A protein surface that mixes oily side chains with charged and polar ones poses a double problem: a binder must cover the hydrophobic groups without stranding the polar ones away from water. A nanobody faced such a site, spread over helices, strands and loops, on a helix-turn-helix transcriptional regulator from Bacteroidota. All structures here were modeled, so every effect on binding should be read as a prediction and not a measurement.

Target sequence: MKTNACSFNKNPHPSPSASLKAIADTIYVIGGKWRLQIIVAVSERPRRFNELQRLLTGISARVLSNELKELELIGFIVRRVDAQTTPVLINYTLADYSFSLHEVVQAMIRWGLSHQELVKHSKP

Starting nanobody: QVQLVESGGGLVQPGGSLRLSCAASGFTFSDSMMAWFRQAPGKEREGVSWLLSSGTPYTYVDSVKDRFTISRHNANNTVYLQMNMLKPEDTAIYYCAAREYATLFLGESNLDYWGQGTQVTVSS

The two are predicted to dock like this:
């Protein structure tokens, strides 16, 4: 039920310190320049390494390789090997856990689009 | 060439159940994200349920949560919507929709293929 309005503690809402820890944990897992961009690119369709590198302008092959390995270890993407092709085709796809990020990704996109409109309209 | 054919609609009393089916052909069903949308009279079409290619439900609109269950049978390229505890507010044309690859984005513009719809009417 609802917290007591006269109560010293108005929980169940997270405290400022709990909120700070939650956002820090989130940034630890999905933060950085490339990680969410890779997730979004892979969500559109299965992608090969060189496709991702072309889509993510400015990423080096070393950085992309490291990000893909980390995303796989965390459980956001799956590296799929199609051994039936010649040469062997390797694609990256979303693991099911990535779909838990839906609301986070949508919120970031909404904010990013709103921010771009603000910047565009404040320029001479 | 792509076809999505819904069936199982009809007239049912409040509290009743229906099972909708959608037979799919002309694309790789096992890689696809499947969805159900509905359009009530005089309203915009809304998403109801989304199903990942793995068979894991991705999400449900809040109004049907715990009452509707989406599932798939890969052997017969069919997706189902089990609708329980039906309410008059569930009255709508129900559409099966598909995207060849799963995506984080749930809007109807992200679905590639659509069925013709099947009418569900809940009234006493």
């Amino acid at each position: 039920m609802k917290t007591n309005a006269c109560s010293f503690n108005k929980n169940p809402h997270p405290s400022p310190s709990a909120s700070l820890k939650a956002i820090a944990d989130t940034i630890y897992v999905i933060g950085g320049k490339w990680r969410l961009q890779i997730i979004v690119a892979v969500s559109e369709r299965p992608r090969r390494f060189n496709e991702l590198q072309r889509l993510l302008t400015g990423i080096s092959a070393r950085v992309l390789s490291n990000e893909l390995k980390e995303l796989e270890l965390i459980g956001f993407i799956v590296r799929r090997v199609d051994a039936q092709t010649t040469p062997v085709l390797i694609n990256y796809t979303l693991a099911d856990y990535s779909f838990s990020l839906h609301e986070v990704v949508q919120a970031m996109i909404r904010w990013g689009l709103s921010h771009q409109e603000l910047v565009k309209h404040s320029k001479p | 060439q792509v076809q999505l054919v819904e069936s199982g609609g009809g007239l049912v009393q409040p509290g009743g159940s229906l099972r909708l089916s959608c037979a799919a052909s002309g694309f790789t069903f096992s890689d696809s994200m499947m969805a159900w949308f509905r359009q009530a009279p005089g309203k915009e079409r809304e998403g109801v349920s989304w199903l990942l290619s793995s068979g894991t439900p991705y999400t449900y609109v809040d109004s049907v949560k715990d009452r509707f269950t989406i599932s798939r049978h890969n052997a017969n390229n069919t997706v189902y919507l089990q609708m329980n505890m039906l309410k008059p507010e569930d009255t709508a044309i129900y559409y099966c929709a598909a995207r060849e690859y799963a995506t984080l984005f749930l809007g109807e513009s992200n679905l590639d293929y659509w069925g013709q719809g099947t009418q569900v009417t809940v009234s006493s």

The nanobody made contact through its CDR2 and CDR3 loops. Each round made one swap in the parent sequence, the best design so far, and was judged against it.

Round 1, F105S in CDR3, was expected to hurt binding severely. The phenylalanine had rested against target V40 and I109, and with serine the complex could not be modeled reliably. A small hydroxyl side chain probably could not cover these hydrophobic helix residues.

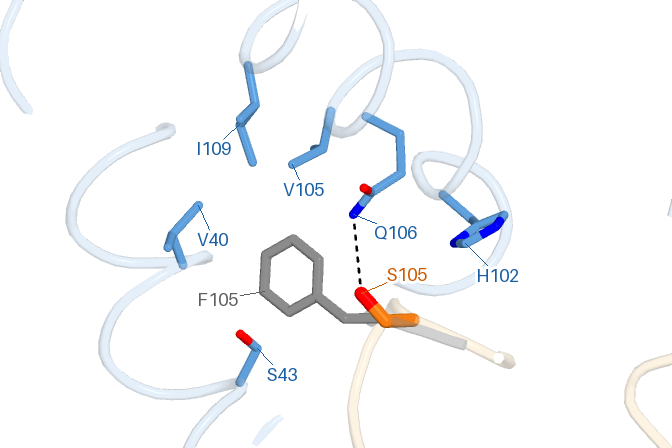
F105S, with the old side chain in gray, the new one in orange, and target residues including V40 and I109 in blue. The close-ups each come from a single predicted structure, whose polar contacts are dashed; some don't hold up in repeat predictions, and the text doesn't count them.

In round 2, the CDR2 swap Y58F was expected to make little difference, and it was not kept. The ring still lay against target F99 and H102, but the hydrogen bond to H102 disappeared, suggesting that the hydroxyl contributed little.

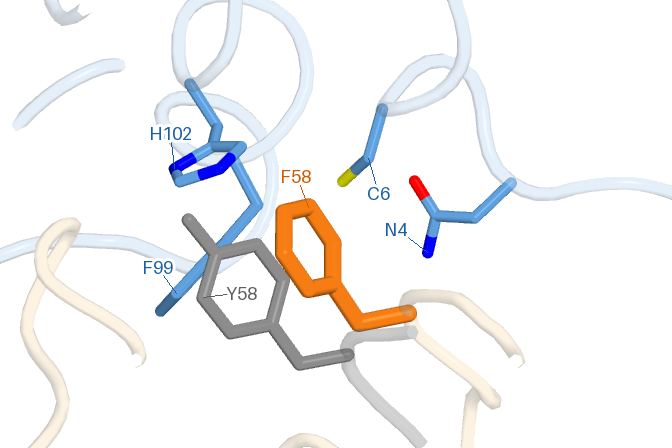
Y58F beside target F99 and H102.

Round 3 brought S54N, also in CDR2, which was expected to help. Serine had hydrogen-bonded to target D96, whereas asparagine made a backbone hydrogen bond and also packed against it. Elsewhere, binder Y101 gained target R80 and T93, and binder L106 replaced A102 in touching target F99. The benefit may have come from this wider settling of the interface. S54N entered the parent sequence.

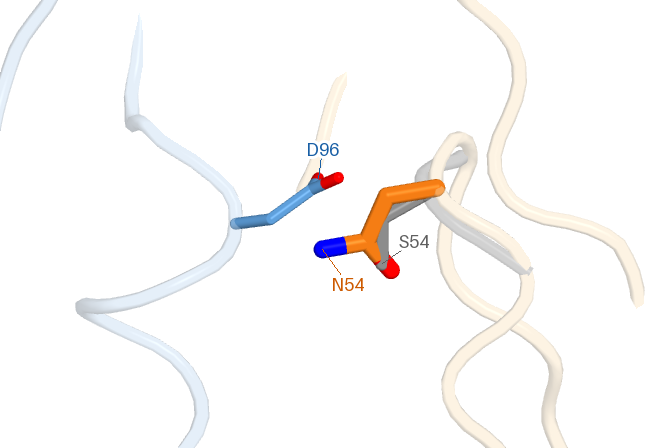
S54N near target D96, with the old binder laid onto the new pose.

L104F, in round 4, was expected to hurt badly. This CDR3 leucine had nestled among target S43, L94, F99, H102 and V105, with backbone hydrogen bonds to S43 and H102. Phenylalanine left no dependable binding arrangement, probably because its rigid ring was too bulky for the space.

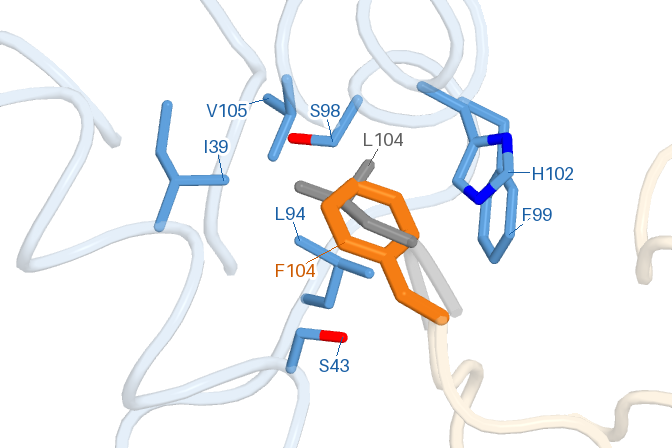
L104F among target S43, L94, F99, H102 and V105.

Round 5 tried Y101W in CDR3, a swap expected to hurt. Tryptophan touched the same target residues as tyrosine, P46, R80 and T93, so the contacts did not explain the setback.

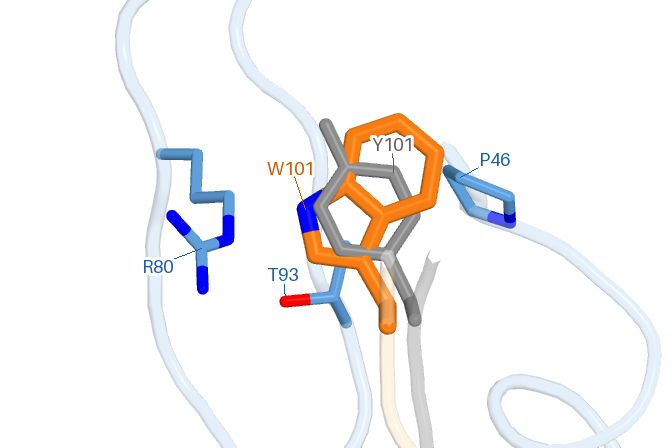
Y101W with target P46, R80 and T93.

The CDR3 swap of round 6, R99Q, was expected to hurt greatly. Arginine had donated a hydrogen bond to the backbone of target S43, and with glutamine the nanobody's placement became uncertain. Glutamine can also donate hydrogen bonds, but may have lacked the necessary reach or charge.

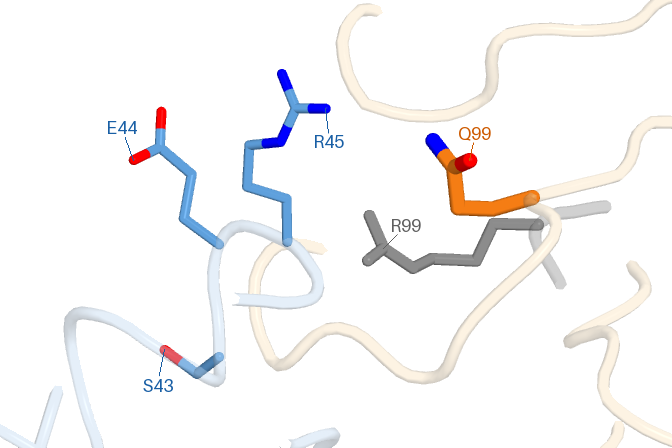
R99Q near target S43, E44 and R45.

In round 7, Y58P was expected to hurt. In this parent, tyrosine lay against target F99 and H102 and hydrogen-bonded to E103, while proline held no lasting contact. Proline also restricts the backbone and lacks an amide hydrogen, which may have disturbed CDR2.

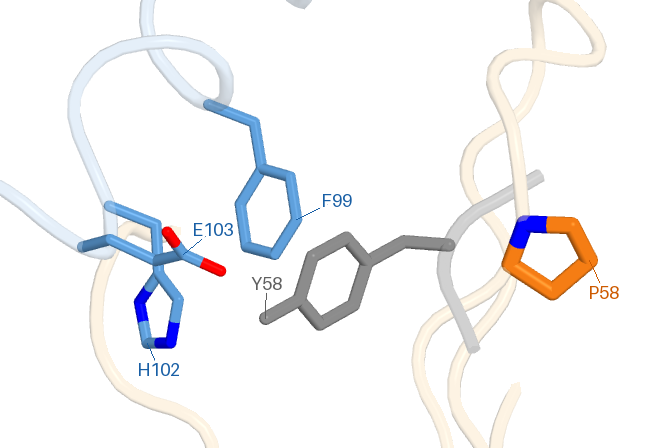
Y58P with target F99, H102 and E103.

Y58H followed in round 8 and was expected to leave binding about the same, so tyrosine stayed. Histidine also lost the steady contacts with target F99, H102 and E103. That made backbone distortion a likelier explanation for proline's penalty than lost contacts.

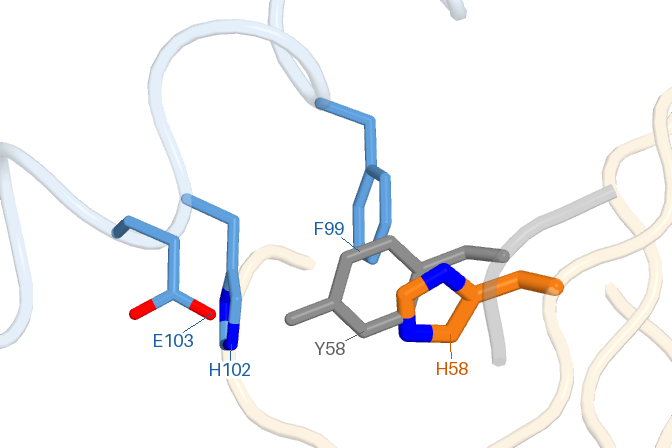
Y58H with target F99, H102 and E103.

Round 9 made L52I in CDR2, which was expected to hurt. Isoleucine kept leucine's contacts with target D96 and F99, and binder W50 and A102 gained contact with F99. However, backbone hydrogen bonds from binder N54 to target D96 and from binder L104 to target H102 vanished, as did the contact of binder Y101 with target R80. Branching closer to the backbone may have nudged both loops out of position.

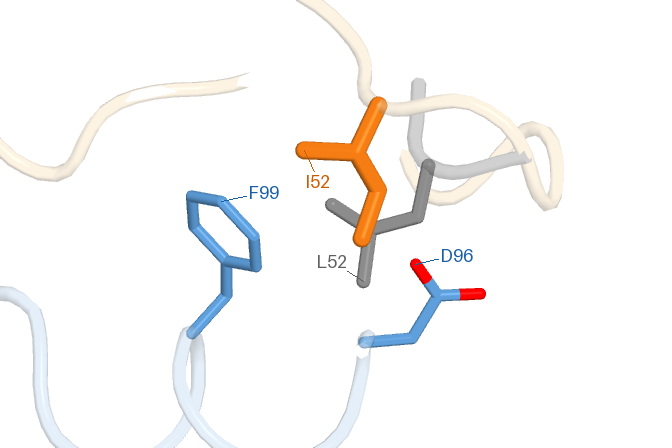
L52I beside target D96 and F99.

A102F, the CDR3 swap in round 10, was expected to hurt severely. Alanine had only grazed target S43, L94, A95 and D96, and phenylalanine gave no trustworthy complex. Whatever room lay there apparently could not take an aromatic ring.

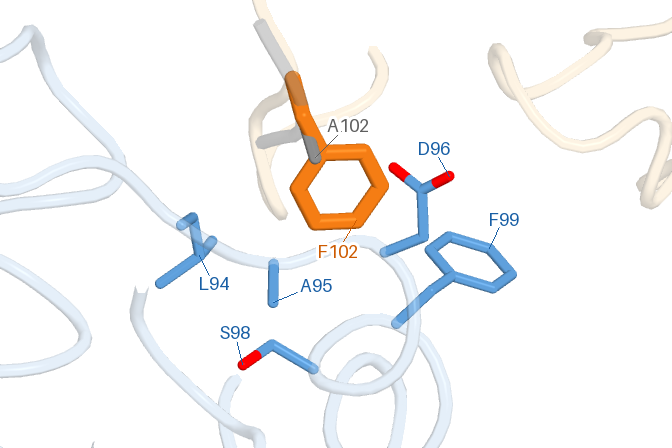
A102F near target L94, A95, D96 and F99.

With Y101K in round 11, binding was expected to be badly hurt. Tyrosine had covered target P46, R80 and T93, but the lysine variant could not be placed with confidence. Losing the flat ring and bringing a positive charge near R80 could both have contributed.

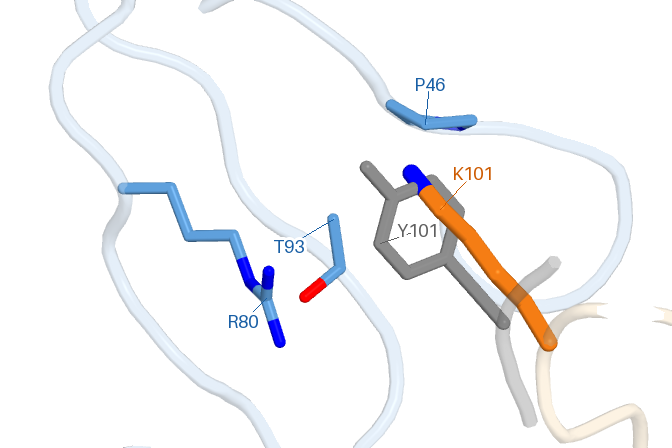
Y101K with target P46, R80 and T93.

Round 12 introduced A102L, and it was expected to help. Where alanine had made only glancing contact, leucine packed against target L94, A95, D96 and F99. Binder S53 gained a backbone hydrogen bond to target D96, although binder R99 lost its bond to target S43 and binder L106 left target F99. Leucine plausibly filled the gap with a shape that fitted where phenylalanine's did not. It joined S54N in the parent sequence.

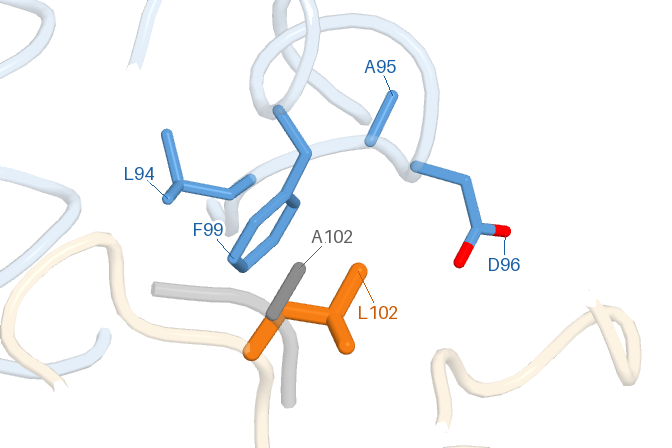
A102L with target L94, A95, D96 and F99.

In round 13, L52G was expected to help. Leucine had leaned on target D96 and F99, while glycine merely brushed D96. Yet binder R99 regained its hydrogen bond to the backbone of target S43, and binder L104 gained contact with target S98. Taken with L52I, this suggested that bulk at position 52 affected how CDR3 seated, and that removing it let the loop settle. The swap was carried forward.

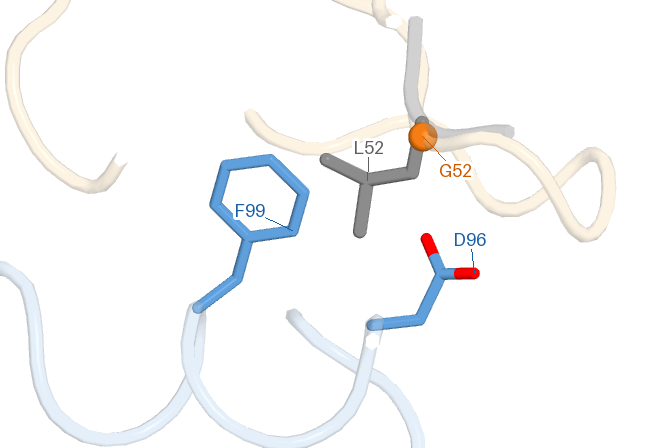
L52G beside target D96 and F99.

F105T, in round 14, was expected to hurt greatly. The ring had spanned target V40, S43, Q106 and I109, whereas threonine scarcely reached S43, and binder R99 lost its bond to that residue's backbone. As with serine, a short polar side chain seemed unable to replace a broad hydrophobic one.

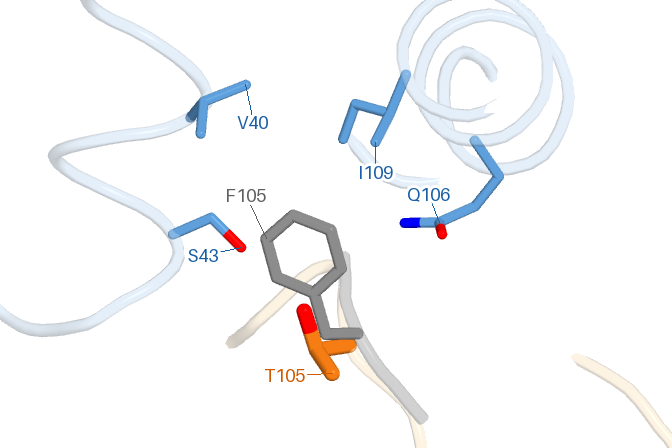
F105T with target V40, S43, Q106 and I109.

Round 15 tested L104P, which was expected to hurt severely. Leucine had packed against target S43, L94, S98 and V105 and made backbone hydrogen bonds to S43 and H102. No reliable complex emerged with proline, which offers less hydrophobic reach and cannot donate a backbone hydrogen bond. Either loss could have been responsible.

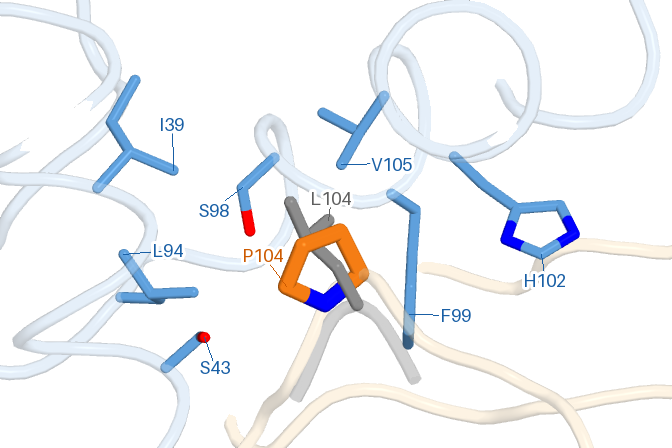
L104P among target S43, L94, S98, H102 and V105.

In round 16, L102R was expected to hurt badly. Leucine had lain against target L94, A95 and D96, and arginine left the binding geometry unresolved. Despite the acidic D96 nearby, a long charged side chain probably fitted poorly in this partly hydrophobic space.

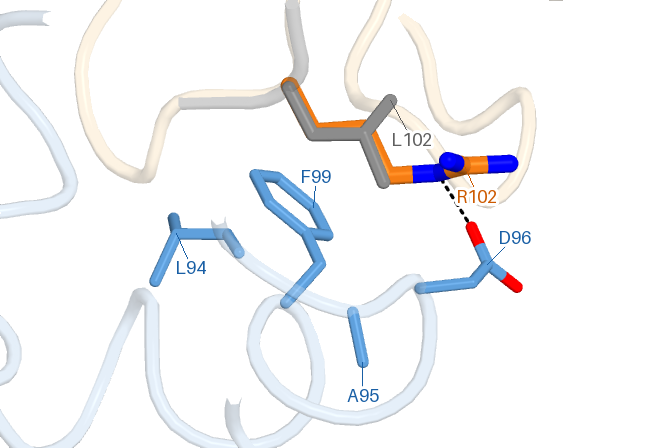
L102R near target L94, A95, D96 and F99.

The best design was the one from round 13, L52G+S54N+A102L. It was predicted to bind far better than the starting nanobody, with a confidently modeled interface.

Final sequence: QVQLVESGGGLVQPGGSLRLSCAASGFTFSDSMMAWFRQAPGKEREGVSWLGSNGTPYTYVDSVKDRFTISRHNANNTVYLQMNMLKPEDTAIYYCAAREYLTLFLGESNLDYWGQGTQVTVSS

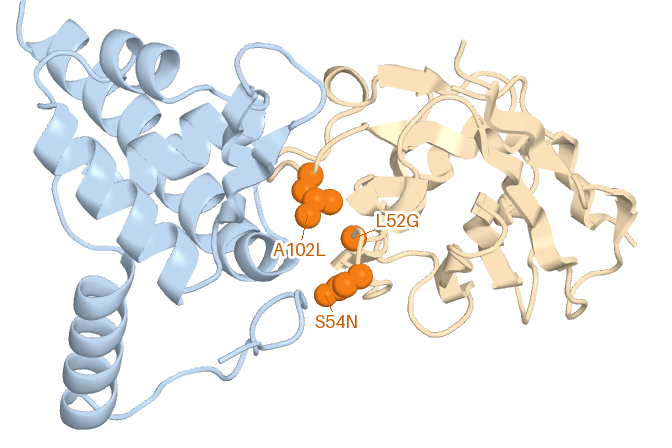
The whole final complex, with the target in pale blue, the binder in pale orange, and side chains that differ from the start as orange spheres.

The predictions favored a binder whose CDR3 carried the interface with closely fitted side chains. These were leucine at 102 against target L94, A95 and D96, leucine at 104 against target L94 and V105, and phenylalanine at 105 over target V40 and I109. Tyrosine at 101 covered target P46 and T93, while arginine at 99 reached the backbone of target S43 and E44. In CDR2, the models preferred asparagine at 54 beside target D96 and glycine at 52, and accepted tyrosine, phenylalanine or histidine at 58.

They disfavored small polar residues at binder position 105, phenylalanine at 102 or 104, positive charge at 101 or 102, and proline at 58 or 104. Even the conservative-looking L52I, Y101W and R99Q were predicted to weaken binding, so shape and reach appeared to matter as much as chemical class.